Side-chain choices for a nanobody against a bacterial Panacea domain

A mostly helical surface that mixes hydrocarbon, aromatic and charged side chains poses a chemical problem: a binder must cover nonpolar groups without stranding charges away from water or a partner. The target here is a bacterial antitoxin SocA-like Panacea domain-containing protein, and the binder is a nanobody. All structures and outcomes below are computed, and none comes from a binding measurement.

Target sequence: MLTAKQVAEYFLTKADPEVGDEISNLKLQKLCYYAQGFSLALYDRPLFSGEIQAWMHGPVIPEIYHCYKENGSKGISAPEGLDFSSYDEDTRELLDEVFDVYGQFSAWKLRNMTHEEAPWIDAWDPDRGASVITHASLGKFFKGRLNG

Starting nanobody: QVQLVETGGGLVQPGGSLRLSCTASGFLFVFYDMRWVRQAPGKGLEWLSGIDNVDGSTTYADSVKGRFTISRDNAKNTLYLQMNSLQPDDTAVYFCAAAKPIGGVPGSDLSGVLYWGQGTQVTVSS

Here is the predicted structure of the unmutated complex.
């Protein structure tokens, strides 16, 4: 099982800055969220440790958010020299497929998509904020995507 | 090893129906847009229908709209084509194909196809 930061770093390495493909903190949160959801649905296990919470602009992994909050809304630089051997082949396939599908959307498009999905809807409480999106909620929703 | 295997083809009389299946293996089916394409004798490839991987939206070529229905079962890694009101000019080899997703609206041509099936023959004849 990876750390949340390892998953984030993999996605940051996938972005190609030479074509202006930069990933913001908001977009990074959504990519990691989808990766966790599909891992629970496909493999019945979490991809990474760490909690996902429902925030106003969609699901957030607080550990990752705080790592990159100094970037504000700007693109986040890829880590230098990421060691791809730290990710097994099934993990790389999942992360690549998530990036190919969801990485094509803007951060705000992804945010809007999550606002229409049960994991965020069921956890979001505008009076309290930051409620936990459980692995059970994620697994249920994303398994429904497999049947669909 | 990526595979797409079509089944369900055969001989059918005009006005009849067939249901084609395409079973996928060797890749994460749920992340791909899926398409049906056919090739009639002596003709080029004709795109027939597509289904989106994110929301299940479907598109159809005018030649088959209203007669053919595409669907998918991601849990079974299977794509389907229900073909109704078949006519002799529907005679062709039918291929399923997997393509990179475009999000929201499946592609209506052959661009972005990465994986092809071997095809199944459908013959409509009295």
């Amino acid at each position: 099982m990876l750390t949340a930061k390892q998953v984030a770093e993999y996605f940051l390495t996938k972005a190609d800055p030479e074509v202006g493909d930069e990933i913001s903190n908001l977009k990074l949160q959504k990519l990691c969220y989808y990766a966790q959801g599909f891992s629970l649905a496909l493999y019945d296990r979490p991809l990474f440790s760490g909690e996902i919470q429902a925030w106003m602009h969609g699901p957030v992994i607080p550990e990752i958010y705080h790592c990159y909050k100094e970037n504000g809304s700007k693109g986040i630089s890829a880590p230098e020299g990421l060691d791809f051997s730290s990710y097994d082949e099934d993990t790389r396939e999942l992360l690549d497929e998530v990036f190919d599908v969801y990485g094509q959307f803007s951060a705000w498009k992804l945010r809007n998509m999550t606002h229409e999905e049960a994991p965020w809807i069921d956890a979001w409480d505008p009076d309290r904020g930051a409620s936990v999106i459980t692995h059970a909620s994620l697994g249920k929703f994303f398994k429904g995507r497999l049947n669909g | 090893q990526v595979q797409l295997v079509e089944t369900g083809g055969g001989l059918v009389q005009p006005g009849g129906s067939l249901r084609l299946s395409c079973t996928a293996s060797g890749f994460l089916f749920v992340f791909y847009d899926m398409r049906w394409v056919r090739q009639a004798p002596g003709k080029g490839l004709e795109w027939l229908s597509g289904i989106d991987n994110v929301d299940g939206s479907t598109t159809y070529a005018d030649s088959v709209k209203g007669r053919f229905t595409i669907s998918r079962d991601n849990a079974k890694n299977t794509l389907y084509l229900q073909m109704n009101s078949l006519q002799p000019d529907d005679t062709a080899v039918y291929f399923c194909a997997a393509a990179k997703p475009i999000g929201g609206v499946p592609g209506s041509d052959l661009s972005g196809v990465l994986y092809w099936g071997q095809g199944t023959q459908v013959t409509v004849s009295s």

Numbering runs sequentially along each chain, without an antibody scheme. Each variant is made from the current lead, the best design so far, and compared with it. All changes are in the binder.

We begin with V30E in CDR1. The starting design has no reliable pose, so the valine's partners are unknown. Predicted binding is weaker, and the change is dropped. The variant cannot be placed reliably either, so no contact explains the result.

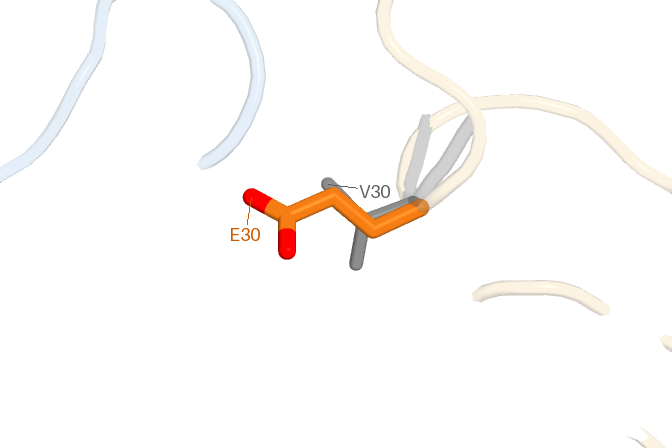
V30E, with the old binder laid onto the new pose and no target residue near enough to draw; close-ups show old side chains gray, new ones orange and target residues blue. Each close-up shows one of several predicted models, with close polar atoms joined by dashes; the text counts only contacts that most of the models share.

N53V changes a CDR2 asparagine whose partners are likewise unknown. Computed binding goes up, and this variant becomes the current lead. A credible pose emerges, with the new valine against target V101, suggesting that a small hydrocarbon suits this nonpolar neighbour better than an amide does.

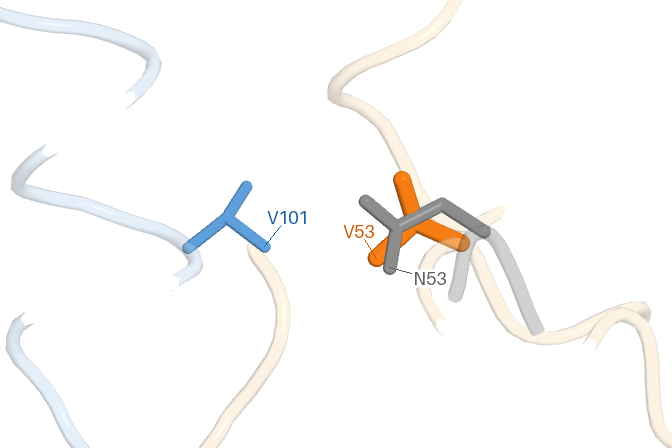
N53V with target V101.

L28H+V54Q+P101N alters all three binding loops. L28 rests on target E93 and E97. V54 lies against target F105 and P101 against target V101, and they make backbone hydrogen bonds to target R145 and Q104, respectively. The combination is predicted to be very damaging. The pose becomes uncertain, perhaps because polar groups replace nonpolar packing, but no single change can be blamed.

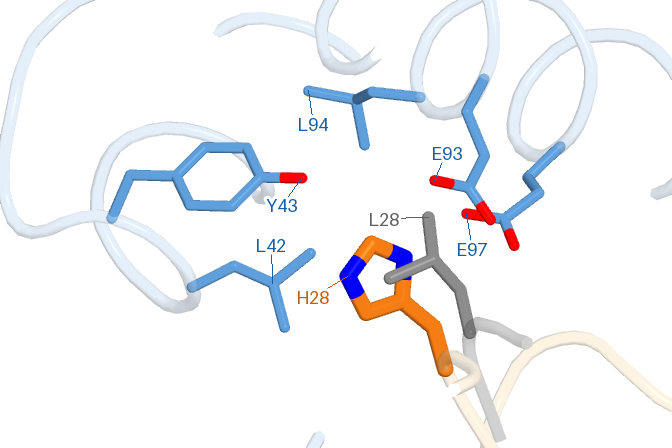
L28H with target L42, Y43, E93, L94 and E97.

V30T puts a hydroxyl in place of one methyl on a valine that touches target L146. Computed binding goes down sharply, and no dependable pose remains. Threonine has nearly the shape of valine, so polarity is the likely cost.

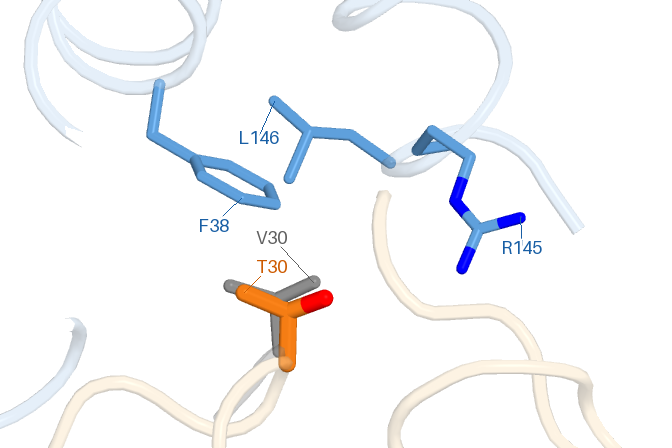
V30T with target F38, R145 and L146.

I102R introduces a charge in CDR3, where the isoleucine only grazes target Q104. The change is predicted to be harmless but brings no gain, and it is not kept. Arginine makes equally little contact, so this side chain probably contributes little to the interface.

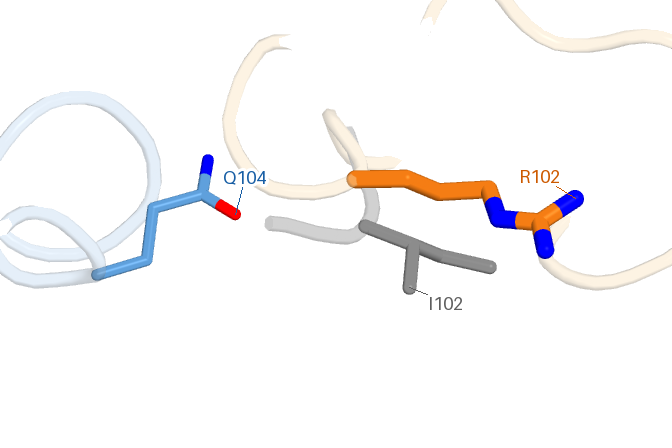
I102R with target Q104.

V53L lengthens the CDR2 side chain that meets target V101. The variant underperforms in silico. Leucine still reaches the same partner, so the contacts do not explain the loss, though compact, beta-branched valine may simply fit better.

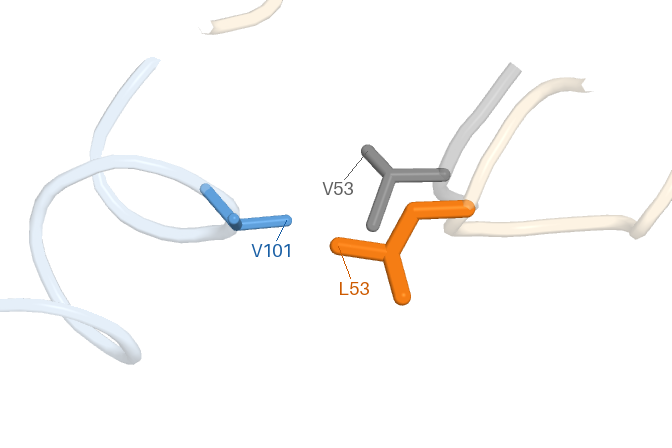
V53L with target V101.

Now consider F31Y+K100Y+G103Q. F31, in CDR1, sits among target F38, L94, E97, V98 and V101. In CDR3, K100 forms salt bridges with target E97 and D100, and G103 makes a backbone hydrogen bond to target Q104. Predicted binding is far weaker, with no reliable pose. A hydroxyl in nonpolar surroundings and a lost positive charge could both contribute, but this variant cannot separate its changes.

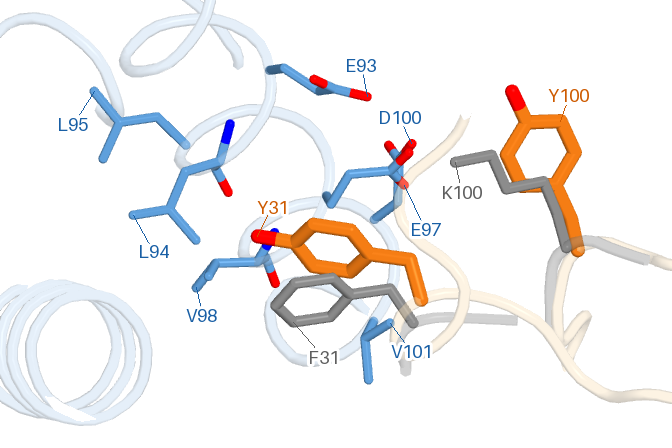
F31Y and K100Y overlaid on the lead's pose, with target E93, L94, L95, E97, V98, D100 and V101.

F31W enlarges the ring lying among target F38, L94, E97, V98 and V101. This is predicted to be very harmful, and the binder loses its defined placement. Tryptophan is still aromatic, so its bulk or its polar NH may be what the pocket cannot accept.

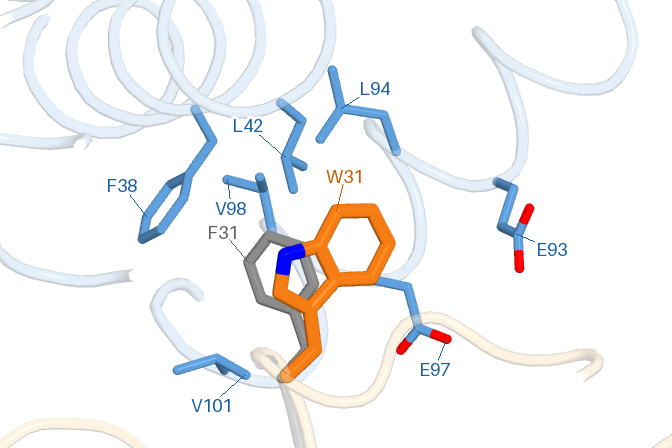
F31W overlaid on the lead's pose, with target residues including F38, L94, V98 and V101.

F31L+K100Y+P101N replaces that same ring, the lysine paired with target E97 and D100, and the proline against target V101. Computed binding goes down steeply, leaving no trustworthy contacts to inspect. Packing and charge pairing may both suffer, and the leucine's own effect is unknown.

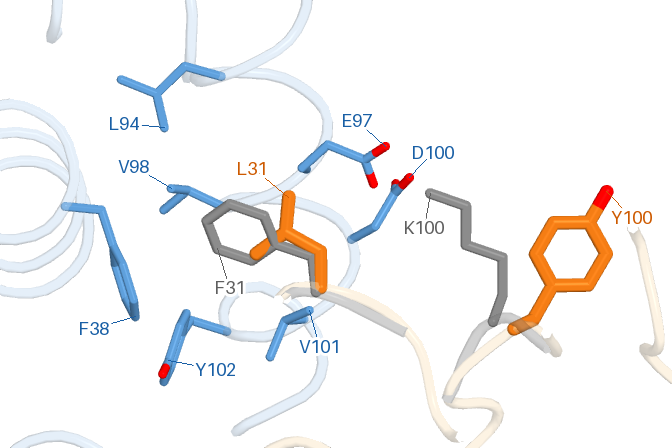
F31L and K100Y overlaid on the lead's pose, with target residues including F38, L94, E97 and D100.

K100Y alone exchanges the partner of target E97 and D100 for a neutral aromatic residue. The variant underperforms badly in silico and has no settled pose. Tyrosine cannot form salt bridges, which suggests that this acidic stretch of helix needs a positive charge opposite it.

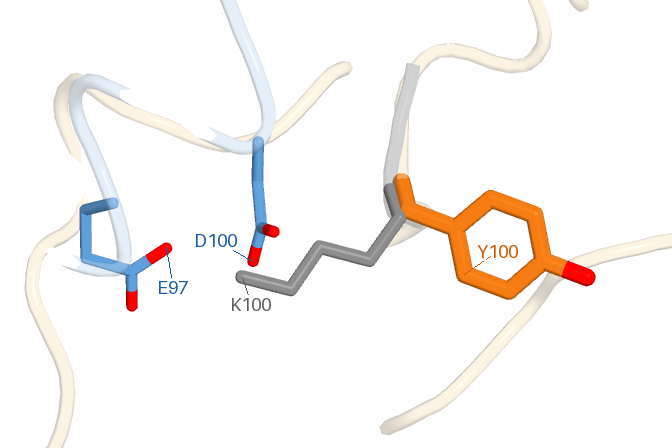
K100Y overlaid on the lead's pose, with target E97 and D100.

Y32F removes the hydroxyl from a CDR1 tyrosine that both leans on target E97 and hydrogen bonds to it. The change is predicted to be tolerated, with no advantage, so the current lead stands. The ring still packs against the glutamate, and the lost hydrogen bond appears to be worth little.

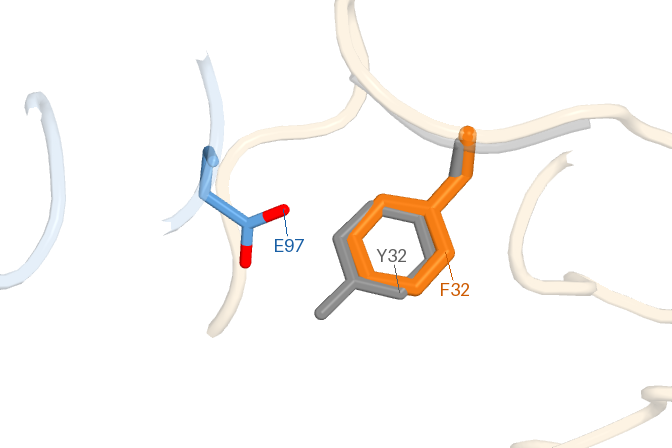
Y32F with target E97.

G103I adds a side chain where glycine offers only a backbone hydrogen bond to target Q104. Predicted binding is stronger, and the change joins N53V in the current lead. Isoleucine keeps the bond and also rests against target Q104 and F105. The extra buried surface probably accounts for the gain, even though binder V53 loses its contact with target V101 in this model.

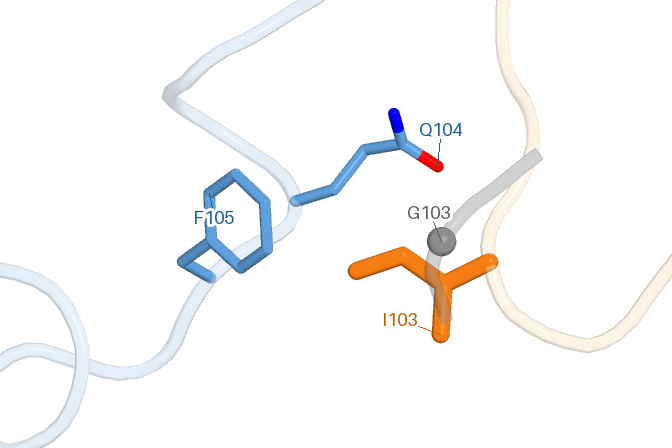
G103I with target Q104 and F105.

Y32K+K100R+P101M changes the tyrosine on target E97, the lysine bridging target E97 and D100, and the proline that touches target V101 and bonds through its backbone to target Q104. The set is predicted to be advantageous, and all three changes are carried forward.

K32 now forms a salt bridge with target E97, and R100 forms one with target D100. M101 keeps the backbone bond and spreads across target V101, Q104 and F105. Giving each acid its own cation may help, as may the reach of a flexible nonpolar side chain, but the credit belongs to the set.

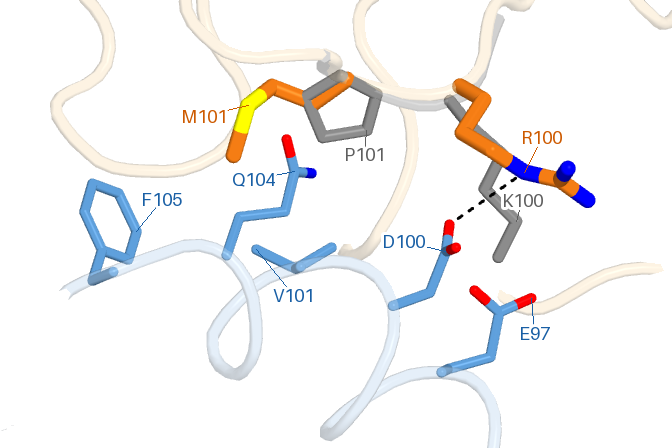
P101M and K100R with target E97, D100, V101, Q104 and F105.

F31Y+K32S+V54T places hydroxyls at three sites: the ring in the target's nonpolar pocket, the lysine paired with target E97, and the valine on target F105. Predicted binding is much weaker, and the pose is no longer dependable. A lost salt bridge and poorer nonpolar packing are both plausible causes.

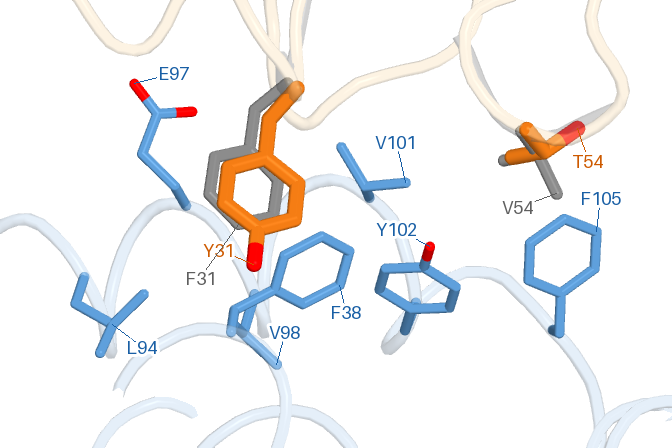
F31Y and V54T overlaid on the lead's pose, with target residues including F38, L94, V101 and F105.

V30I adds one carbon to a valine that now touches target F38 and L146. Computed binding holds about level, and valine stays. Isoleucine keeps both partners and also reaches target R145. Taken with the glutamate and threonine variants, this suggests that nonpolar character matters more here than exact size.

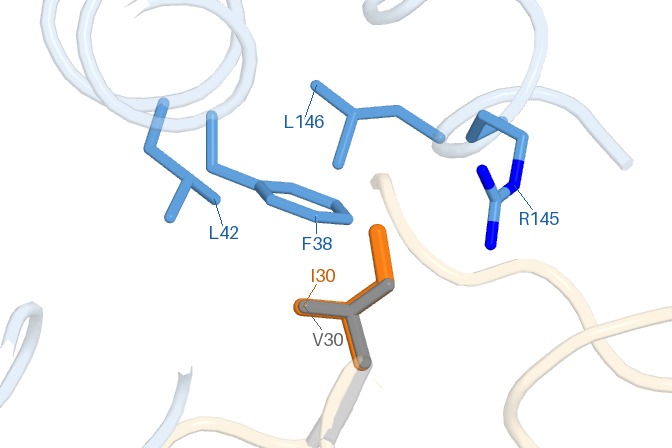
V30I with target F38, L42, R145 and L146.

F31V shrinks the side chain surrounded by target F38, L94, E97, V98 and V101. The change is predicted to be severely damaging, and the binder cannot be placed with confidence. Valine is nonpolar but probably too short to fill the space the ring occupies.

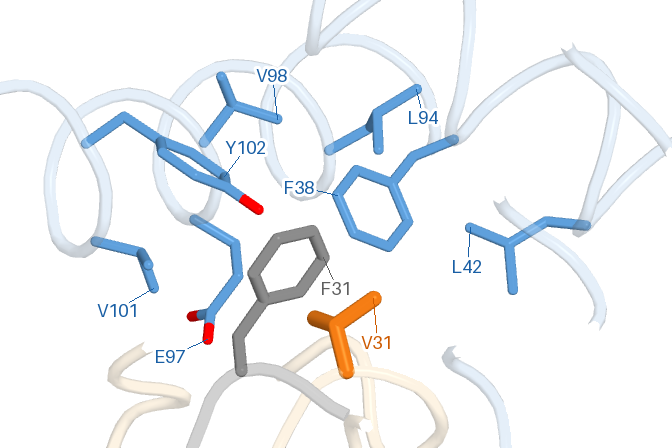
F31V with target residues including F38, L94, V98 and V101.

F31Y alone adds a hydroxyl to the ring in that same pocket. Computed binding goes down by a wide margin. Tyrosine touches the same target residues, but the pose shifts and binder M101 no longer packs against target V101 and Q104. Making room for the hydroxyl may displace the binder at the expense of CDR3.

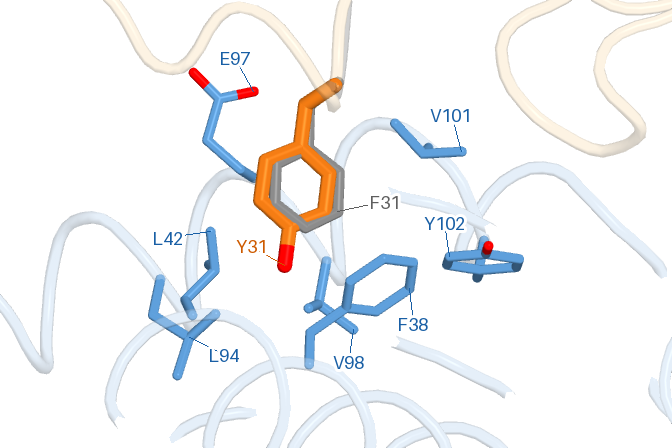
F31Y with target residues including F38, L94, V98 and V101.

The best design overall carries Y32K+N53V+K100R+P101M+G103I. It far outperforms the start in silico, and its interface is predicted with confidence.

Its sequence: QVQLVETGGGLVQPGGSLRLSCTASGFLFVFKDMRWVRQAPGKGLEWLSGIDVVDGSTTYADSVKGRFTISRDNAKNTLYLQMNSLQPDDTAVYFCAAARMIIGVPGSDLSGVLYWGQGTQVTVSS

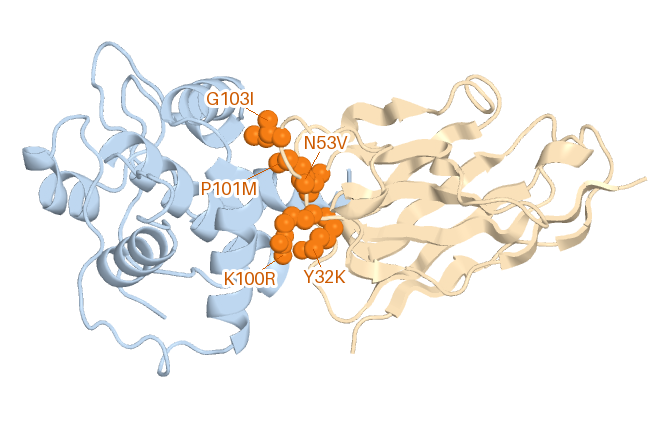
The whole final complex, with the target pale blue, the binder pale orange and side chains that differ from the start as orange spheres.

What does this target want from a binder? The predictions favor phenylalanine at binder position 31, seated among target F38, L94, V98 and V101; larger, smaller and hydroxylated replacements all fare much worse. Around it they favor valine or isoleucine at binder position 30, facing target F38 and L146, and valine at 53, which again meets target V101 in the final model.

For target E97 and D100, the favored arrangement supplies positive side chains from binder positions 32 and 100, with the evidence for charge clearer at 100. Over target Q104 and F105, it places nonpolar side chains at binder positions 101 and 103 while keeping their backbone hydrogen bonds. Binder L28 and V54 add packing, and framework N74 and A75 hold the target around R145 and L146, though none of these is tested alone. Binder position 102 appears permissive.

The predictions argue against resizing the ring at binder position 31, adding polar groups at 30 or 31, lengthening 53 to leucine, and giving up the positive charge at 100.